Target: molybdopterin dinucleotide-binding domain-containing protein from Gemmatimonadaceae, possibly a single domain of it: MSPLYKRPQSARPMRVAHFQATRLSDPERGPQVRINADEAKQRMLEDGELVIVEGPRRQQLATLLIDDTLKRGDVAVRDVAGVAPSEIVYILKPDLDAPPEVGRFV

Starting nanobody, numbered sequentially along the chain: DVQLVESGGGLVQPGGSLRLSCAASESIVSINAMAWYRQGPGEQRELVAVILRSGNTLYADSVKGRFTISRDNAKNMVYLLMSNLRPEDTAVYYCNRGLRKPWGQGTQVTVSS

Modelled complex:
Amino acid sequence: MSPLYKRPQSARPMRVAHFQATRLSDPERGPQVRINADEAKQRMLEDGELVIVEGPRRQQLATLLIDDTLKRGDVAVRDVAGVAPSEIVYILKPDLDAPPEVGRFV
Amino acid sequence: DVQLVESGGGLVQPGGSLRLSCAASESIVSINAMAWYRQGPGEQRELVAVILRSGNTLYADSVKGRFTISRDNAKNMVYLLMSNLRPEDTAVYYCNRGLRKPWGQGTQVTVSS
């Protein structure tokens, strides 16, 4: 099967600043990434959205959380395989044929 | 906000099948990913299956080959067809756009002999 998404040439890299495993106290388990709000906005990503994490060795689906304790350019990962601290990754929207509909409420 | 209501759960014997439904209050065509999650007794909630707007599907290793996620845009429905059910599939199943919120009440699936 083809990759979930082809990375655009304009994609901006991020550095793995923290990584951790799911703790028993977490309400959910599995792959998660955290980035600050500015980085999420630049990538047209929303809090809670499922995203692609493309590391040096593989692509992986993870839940995105916004965490403004992180510096621009940094990503914190939980249970993301195939990445290590200080490695470069890309955080991508899985299906970018069109942006989410703006102003659609209720 | 899109409201999501899960249904279709029940009691089933090992090896049986169920189809879960997720009814949306409005169009889901533009939603990038729709997902089923589950939470078993005393366990953390986990992602089970995802269907992307492209139609691509993704599954947890524990259910791959047994579960099928699908969507019907005309009816604003997402489905989870579960086959060859096992006792470890016993859980409350949730439909959602992501893990943060909001969660519905879910639908209980119990696999017991």

All structures and binding effects here are computed predictions, not measurements.

## Mutant 1: CDR2

How would you rate Val50Leu against the working design, for now the starting nanobody? Very harmful to predicted binding. The binder's Val50 rests against the target's Leu50 and Leu61, whereas the mutant finds no reliable binding pose. Both side chains are hydrophobic, so leucine's extra length or different branching probably spoils a close fit.

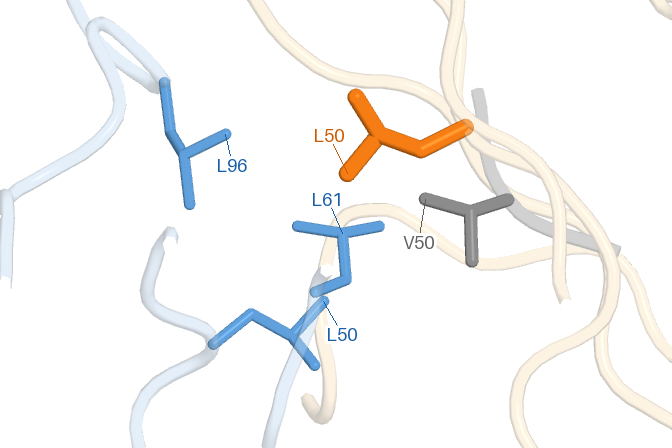
Val50Leu near the target's Leu50, Leu61 and Leu96, with the old side chain gray, the new one orange and target residues blue. The close-ups each come from a single predicted structure, whose polar contacts are dashed; only those that persist from model to model count as bonds in the text.

## Mutant 2: CDR1

How does Ala33Ile compare with the working design? It matches it closely in predicted affinity. Alanine touches the target's Leu50, and isoleucine also reaches Pro94. However, the binder shifts, its Val50 leaving the target's Leu50 and its Leu52 leaving Pro94. Gains and losses seem to cancel, and Ala33 stays.

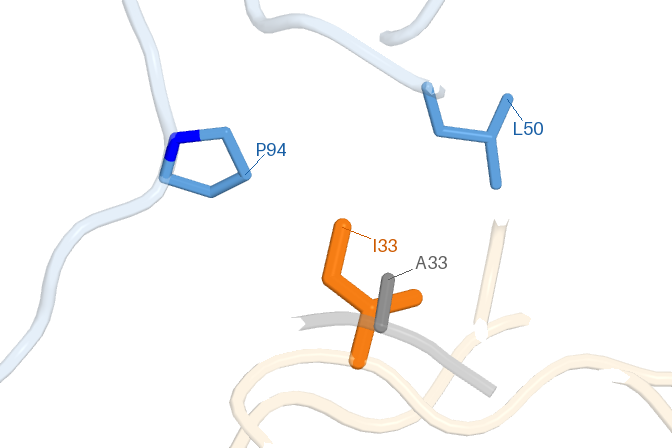
Ala33Ile with the target's Leu50 and Pro94.

## Mutant 3: CDR2 and CDR3

Would Arg53Lys/Arg100Lys be expected to raise or lower binding? Neither, most likely. Position 53 trades a hydrogen bond to the target's Ala98 backbone for contact with Leu96. Position 100 moves its salt bridge from the target's Asp47 to Glu46 and hydrogen-bonds to the Asp47 backbone. As the pose adjusts, the binder's Asn56 meets the target's Pro100 and Glu101. Keeping both positive charges may explain the tolerance, but neither replacement is retained.

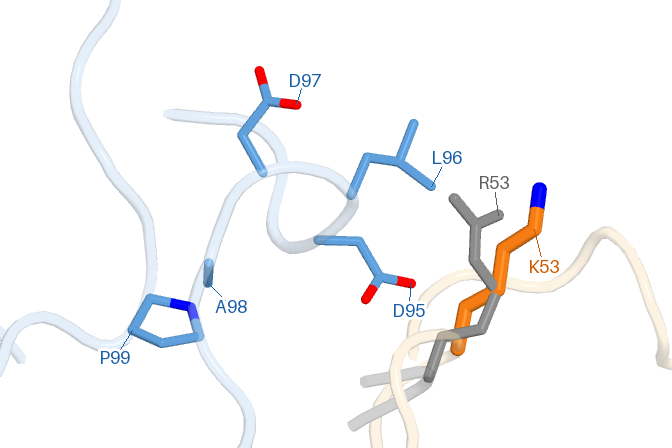
Arg53Lys beside the target's Asp95 to Pro99.

## Mutant 4: CDR2 and CDR3

If you tried Arg53Ile/Leu99Glu, what would you anticipate? A steep decline in predicted binding, with no dependable pose. Isoleucine's side chain cannot make arginine's hydrogen bond to the target's Ala98. Leu99 only grazes the target's Gly48, and glutamate there may be repelled by acidic target residues such as Glu28. Either replacement could be responsible.

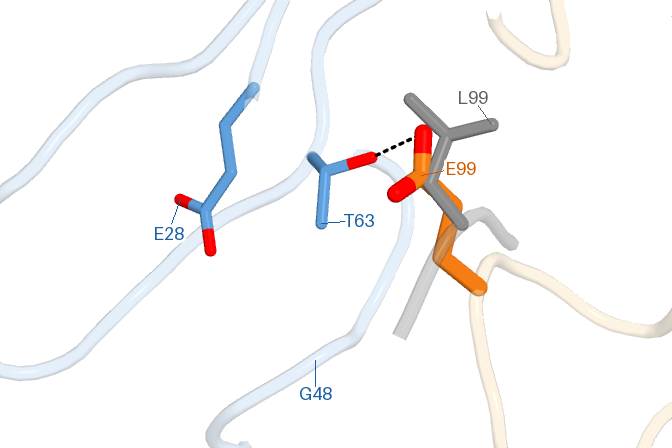
Leu99Glu near the target's Glu28, Gly48 and Thr63.

## Mutant 5: CDR1 and CDR2

Is Ser27Trp/Ser54Asn a gain, a loss or a wash? A predicted wash. Position 27 makes no lasting target contact with either side chain. Ser54 brushes the target's Asp95, and asparagine brushes Ala98 as well. The binder shifts and its Leu99 gains a backbone hydrogen bond with the target's Gly48, without evident benefit. The working design is unchanged.

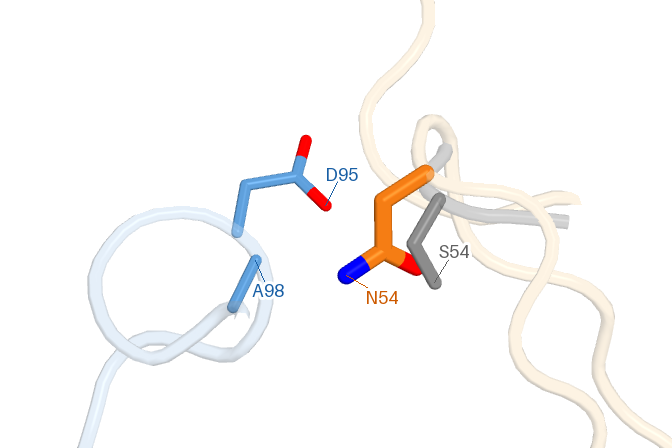
Ser54Asn with the target's Asp95 and Ala98.

## Mutant 6: CDR1 and CDR2

Is complex formation favored or disfavored by Ile31Lys/Leu58Glu? Favored, in the prediction, and this becomes the working design. Position 31 has no stable target contact before or after. Leu58 lies against the target's Leu4 and Leu61, while glutamate keeps Leu61 and hydrogen-bonds to Tyr5. The binder's Leu99 also gains a backbone hydrogen bond with the target's Gly48, and its Arg100 a salt bridge with the target's Glu46. Neither replacement can be credited alone.

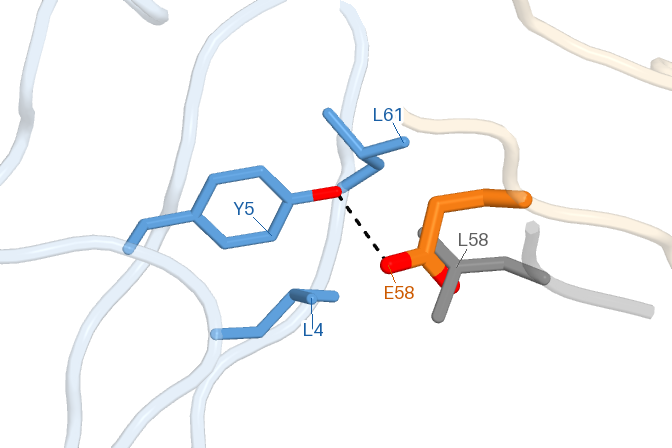
Leu58Glu with the target's Leu4, Tyr5 and Leu61.

## Mutant 7: CDR2

How would you rate Arg53Lys by itself? Neutral for predicted binding, so arginine stays. Arg53 now lies against the target's Asp95, hydrogen-bonding with it and with the Glu101 backbone. Lysine keeps the packing and the bond from its own backbone to Asp95, suggesting that the other bonds are dispensable here.

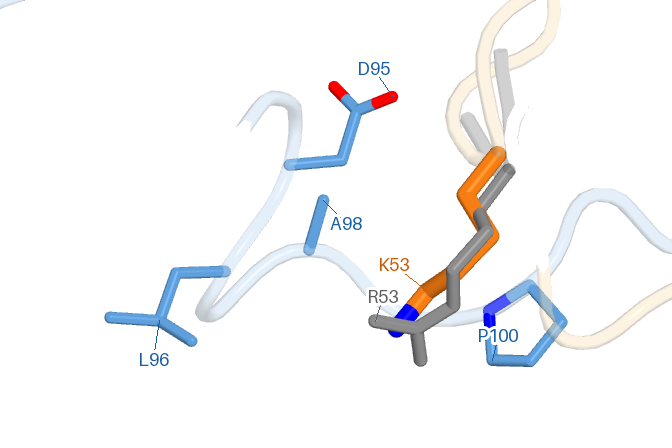
Arg53Lys near the target's Asp95, Leu96, Ala98 and Pro100.

## Mutant 8: CDR2 and CDR3

How does Leu52Arg/Arg97Ala compare with the working design? It falls far short in predicted affinity, and no convincing pose emerges. Leu52 sits against the target's Tyr5 and Pro94, ring surfaces that may suit a charged group poorly. Arg97 only skims the target's Gly48, but could help shape CDR3, so the cause remains open.

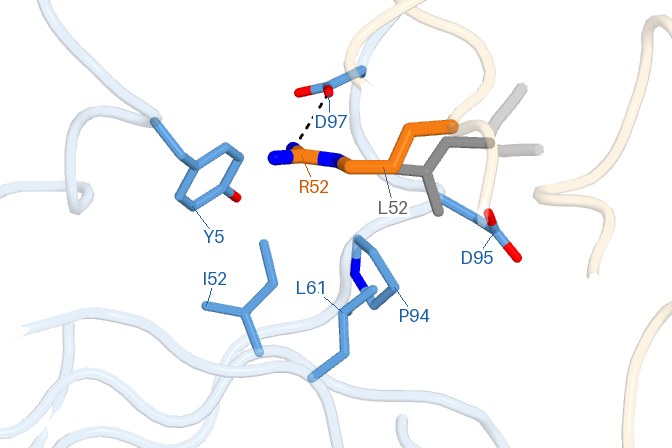
Leu52Arg among the target's Tyr5, Ile52, Leu61, Pro94, Asp95 and Asp97.

## Mutant 9: CDR3

Would Leu99Lys be expected to raise or lower binding? Lower it, most likely. Leu99 contacts the target's Glu28 and Thr63 and forms the backbone bond with Gly48. Lysine gives these up for a salt bridge with the target's Glu46. The binder moves, and its Ala33, Gln44 and Leu52 lose their packing on the target's Leu50, Leu24 and Pro94, respectively. One new charge pair apparently cannot repay those losses.

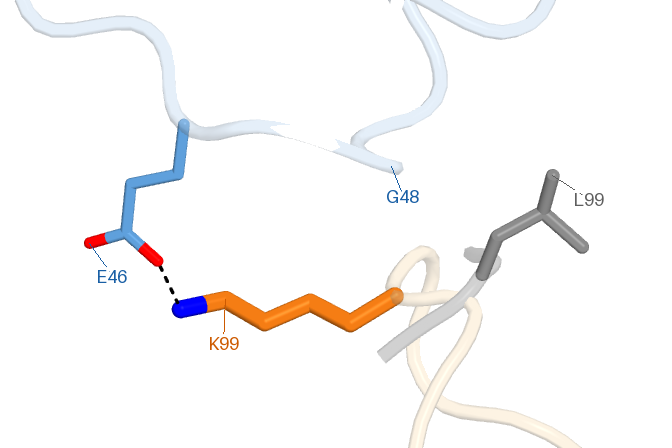
Leu99Lys with the target's Glu46 and Gly48, the old binder overlaid on the new pose.

## Mutant 10: CDR3

What would you anticipate from Gly98Arg? A sharp drop in predicted binding. Gly98 sits just within reach of the target's Gly48 and Leu50, and with arginine the complex has no trustworthy pose. Acidic target residues lie nearby, but so long a side chain probably lacks room.

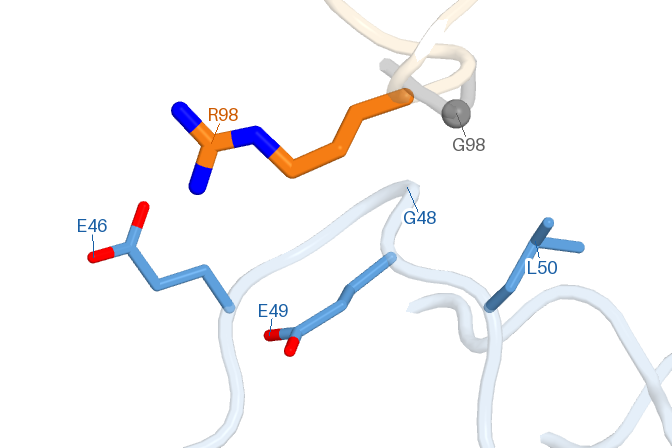
Gly98Arg near the target's Glu46, Gly48, Glu49 and Leu50.

## Mutant 11: CDR2 and CDR3

Is Glu58Leu/Leu99Pro a gain, a loss or a wash? A heavy predicted loss. Leu58 regains the target's Leu4 and keeps Leu61, but gives up the Tyr5 bond. Pro99 retains only Thr63, losing Glu28 and the backbone bond with Gly48. The pose changes, and the binder's Arg100 switches from the target's Glu46 to Asp47. Proline, which lacks a backbone NH, is a plausible culprit, though this mutant also undoes half of an earlier gain.

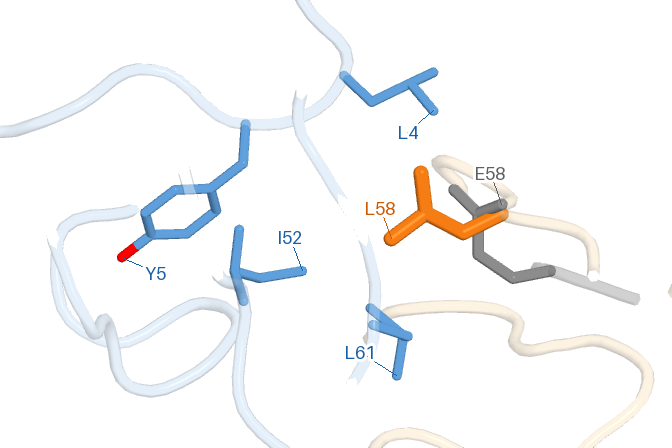
Glu58Leu with the target's Leu4, Tyr5, Ile52 and Leu61.

## Mutant 12: CDR2

Is complex formation favored or disfavored by Glu58Asn? Neither, according to the prediction, and glutamate stays. Asparagine keeps the contact with the target's Leu61 but drops the hydrogen bond to Tyr5. That bond and the negative charge both appear to matter little.

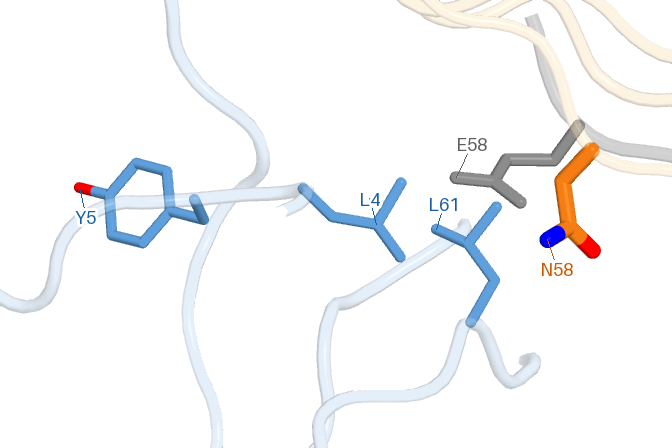
Glu58Asn with the target's Leu4, Tyr5 and Leu61.

## Mutant 13: CDR3

How would you rate Leu99Ser? Beneficial to predicted binding, and it joins the working design. Serine preserves the backbone bond with the target's Gly48 and exchanges packing on Glu28 and Thr63 for a hydrogen bond to Glu28. The binder's framework Arg45 gains a salt bridge with Glu28 and a backbone bond with the target's Pro27, although its Ala33 leaves the target's Leu50. The small hydroxyl side chain may help position Glu28 for Arg45.

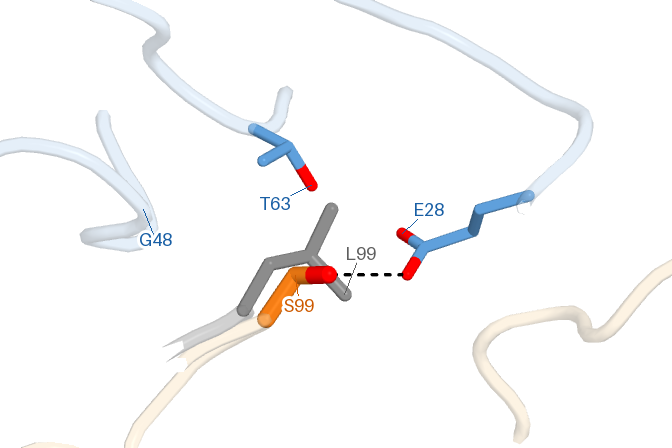
Leu99Ser with the target's Glu28, Gly48 and Thr63.

## Mutant 14: CDR2

How does Glu58Pro compare with the working design? Its predicted affinity is much the same, so it is not adopted. Both residues now touch just the target's Leu61. The pose shifts, separating the binder's Leu52 and Ser54 from the target's Asp95, and its Arg71 from Glu101. The contacts do not explain why this costs so little.

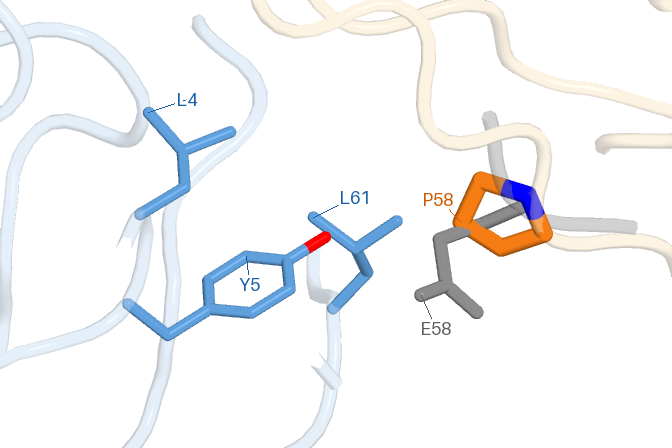
Glu58Pro near the target's Leu4, Tyr5 and Leu61.

## Mutant 15: CDR2 and CDR3

Would Arg53Lys/Ser99Asn be expected to raise or lower binding? Lower it greatly, most likely. Position 53 loses its hydrogen bonds with the target's Asp95 and Glu101, merely grazing Leu96 and Asp97. Asn99 still bonds to the target's Gly48, but no longer backbone to backbone, and releases Glu28. The binder's Arg45 loses its links to Pro27 and Glu28, and its Leu52 leaves Asp95. Since Arg53Lys alone was neutral earlier, suspicion falls on asparagine or the combination.

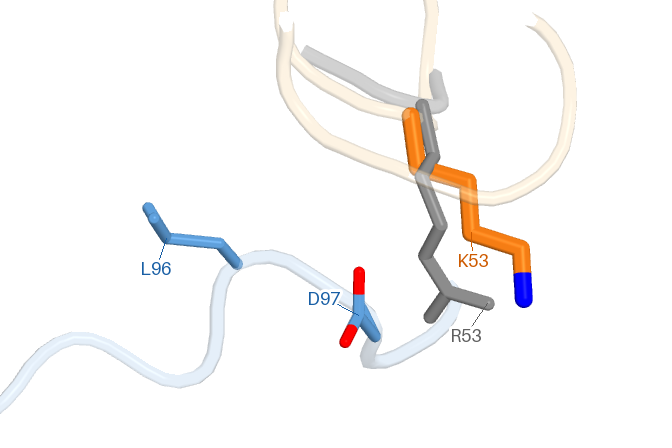
Arg53Lys with the target's Leu96 and Asp97, the old binder overlaid on the new pose.

## Mutant 16: CDR2 and CDR3

If you tried Ser54His/Ser99Asn, what would you anticipate? A large decline in predicted binding, with no credible pose. Ser54 hydrogen-bonds to the target's Asp95 through both backbone and side chain, an arrangement that bulky histidine may disturb. Ser99 holds the target's Glu28 and Gly48. A second setback involving Asn99 strengthens the suspicion against it without clearing histidine.

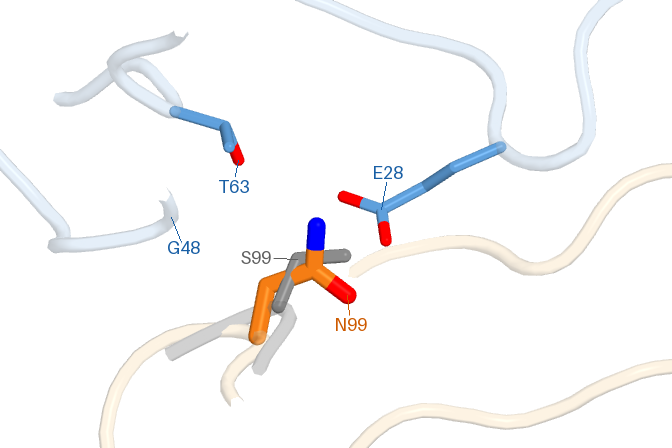
Ser99Asn near the target's Glu28, Gly48 and Thr63, the mutant overlaid on the earlier design's pose.

## Mutant 17: CDR1 and CDR3

Is Ala35Val/Ser99Trp a gain, a loss or a wash? A wash, as computed, and neither replacement is kept. Valine firms up alanine's faint contact with the target's Leu50. Tryptophan retains the Gly48 backbone bond and covers the target's Pro27, Glu28 and Thr63, but serine's hydrogen bond and the binder's Arg45 salt bridge to Glu28 disappear. Added packing seems to offset lost polar contacts.

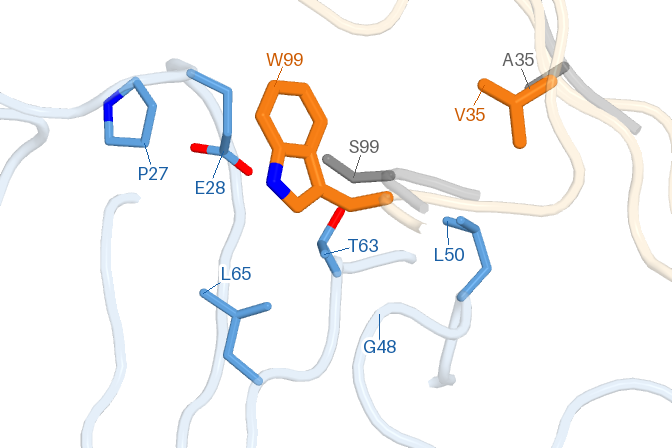
Ala35Val/Ser99Trp with the target's Pro27, Glu28, Gly48, Leu50, Thr63 and Leu65.

## Mutant 18: CDR3

Is complex formation favored or disfavored by Gly98Asn/Ser99Ile? The prediction favors it, and this becomes the working design. Where glycine hardly touched the target, Asn98 rests on Gly48 and hydrogen-bonds to the Asp47 backbone. Ile99 gives up serine's Glu28 bond, keeps the backbone bond with Gly48, and nestles against the target's Gly48, Thr63 and Leu65. The binder's Leu47 reaches the target's Leu50, and its Arg100 moves from the target's Glu46 to Asp47. A closer fit along this loop probably explains the gain, which belongs to the pair.

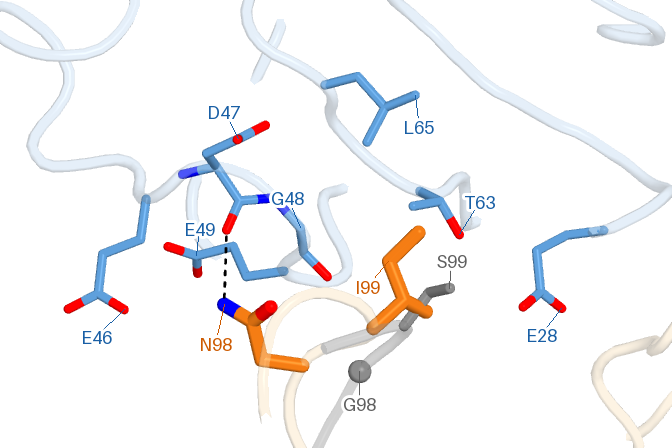
Gly98Asn/Ser99Ile with the target's Glu28, Glu46 to Glu49, Thr63 and Leu65.

## Mutant 19: CDR1 and CDR2

How would you rate Ser30Asp/Arg53Lys? Neutral for predicted binding, leaving the working design as it is. Position 30 has no consistent target contact in either form. Lys53 loses arginine's bond to the target's Asp95 backbone, but lies against that residue and still bonds to it through its own backbone, which seems sufficient.

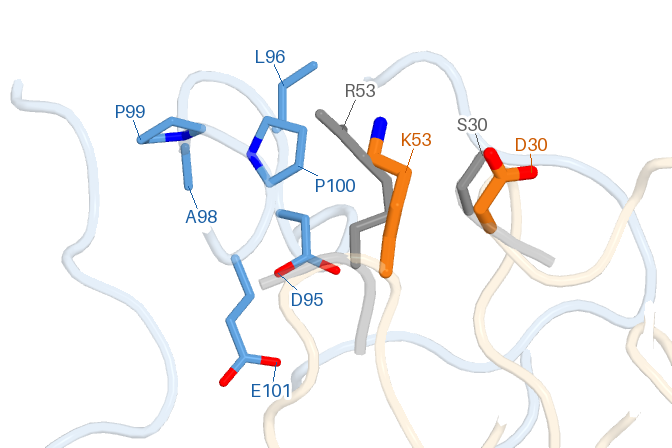
Ser30Asp/Arg53Lys with the target's Asp95, Leu96 and Ala98 to Glu101.

## What this target wants

The best design is mutant 18, carrying Ile31Lys/Leu58Glu/Gly98Asn/Leu99Ile relative to the start, with far better predicted binding and a confidently modelled interface.

Its sequence: DVQLVESGGGLVQPGGSLRLSCAASESIVSKNAMAWYRQGPGEQRELVAVILRSGNTEYADSVKGRFTISRDNAKNMVYLLMSNLRPEDTAVYYCNRNIRKPWGQGTQVTVSS

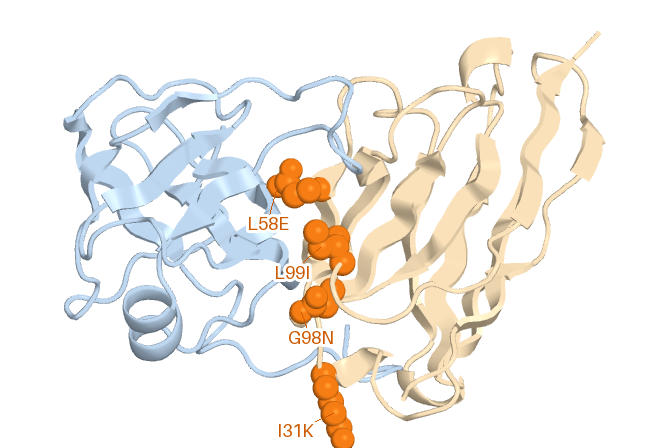
The whole final complex, target pale blue and binder pale orange, with side chains that differ from the start as orange spheres.

The predictions favor a CDR3 that fits closely along the target's Asp47 and Gly48: Asn98 to bond with the backbone, hydrophobic Ile99 against Thr63 and Leu65, and a positive charge at 100. Position 99 accepts varied sizes, and its successful replacements preserve the backbone bond with Gly48.

In CDR2, they favor compact Val50 on the target's Leu50 and Leu61, hydrophobic Leu52 on Pro94, and Arg53 and Ser54 bonding to Asp95. Lysine can usually stand in at 53, and position 58 accepts glutamate, asparagine or proline.

The binder's framework contacts were never varied directly. Its Glu43 and Glu46 pair with the target's Arg29, Gln44 bonds to that loop's backbone, Arg45 pairs with Glu28, Leu47 touches the target's Leu50, and Arg71 pairs with Glu101.

The predictions argue against leucine at binder position 50, arginine at 98 and lysine at 99. Glutamate, proline and asparagine at 99, like Leu52Arg, Arg53Ile, Ser54His and Arg97Ala, also deserve caution, though each fared badly only as part of a pair.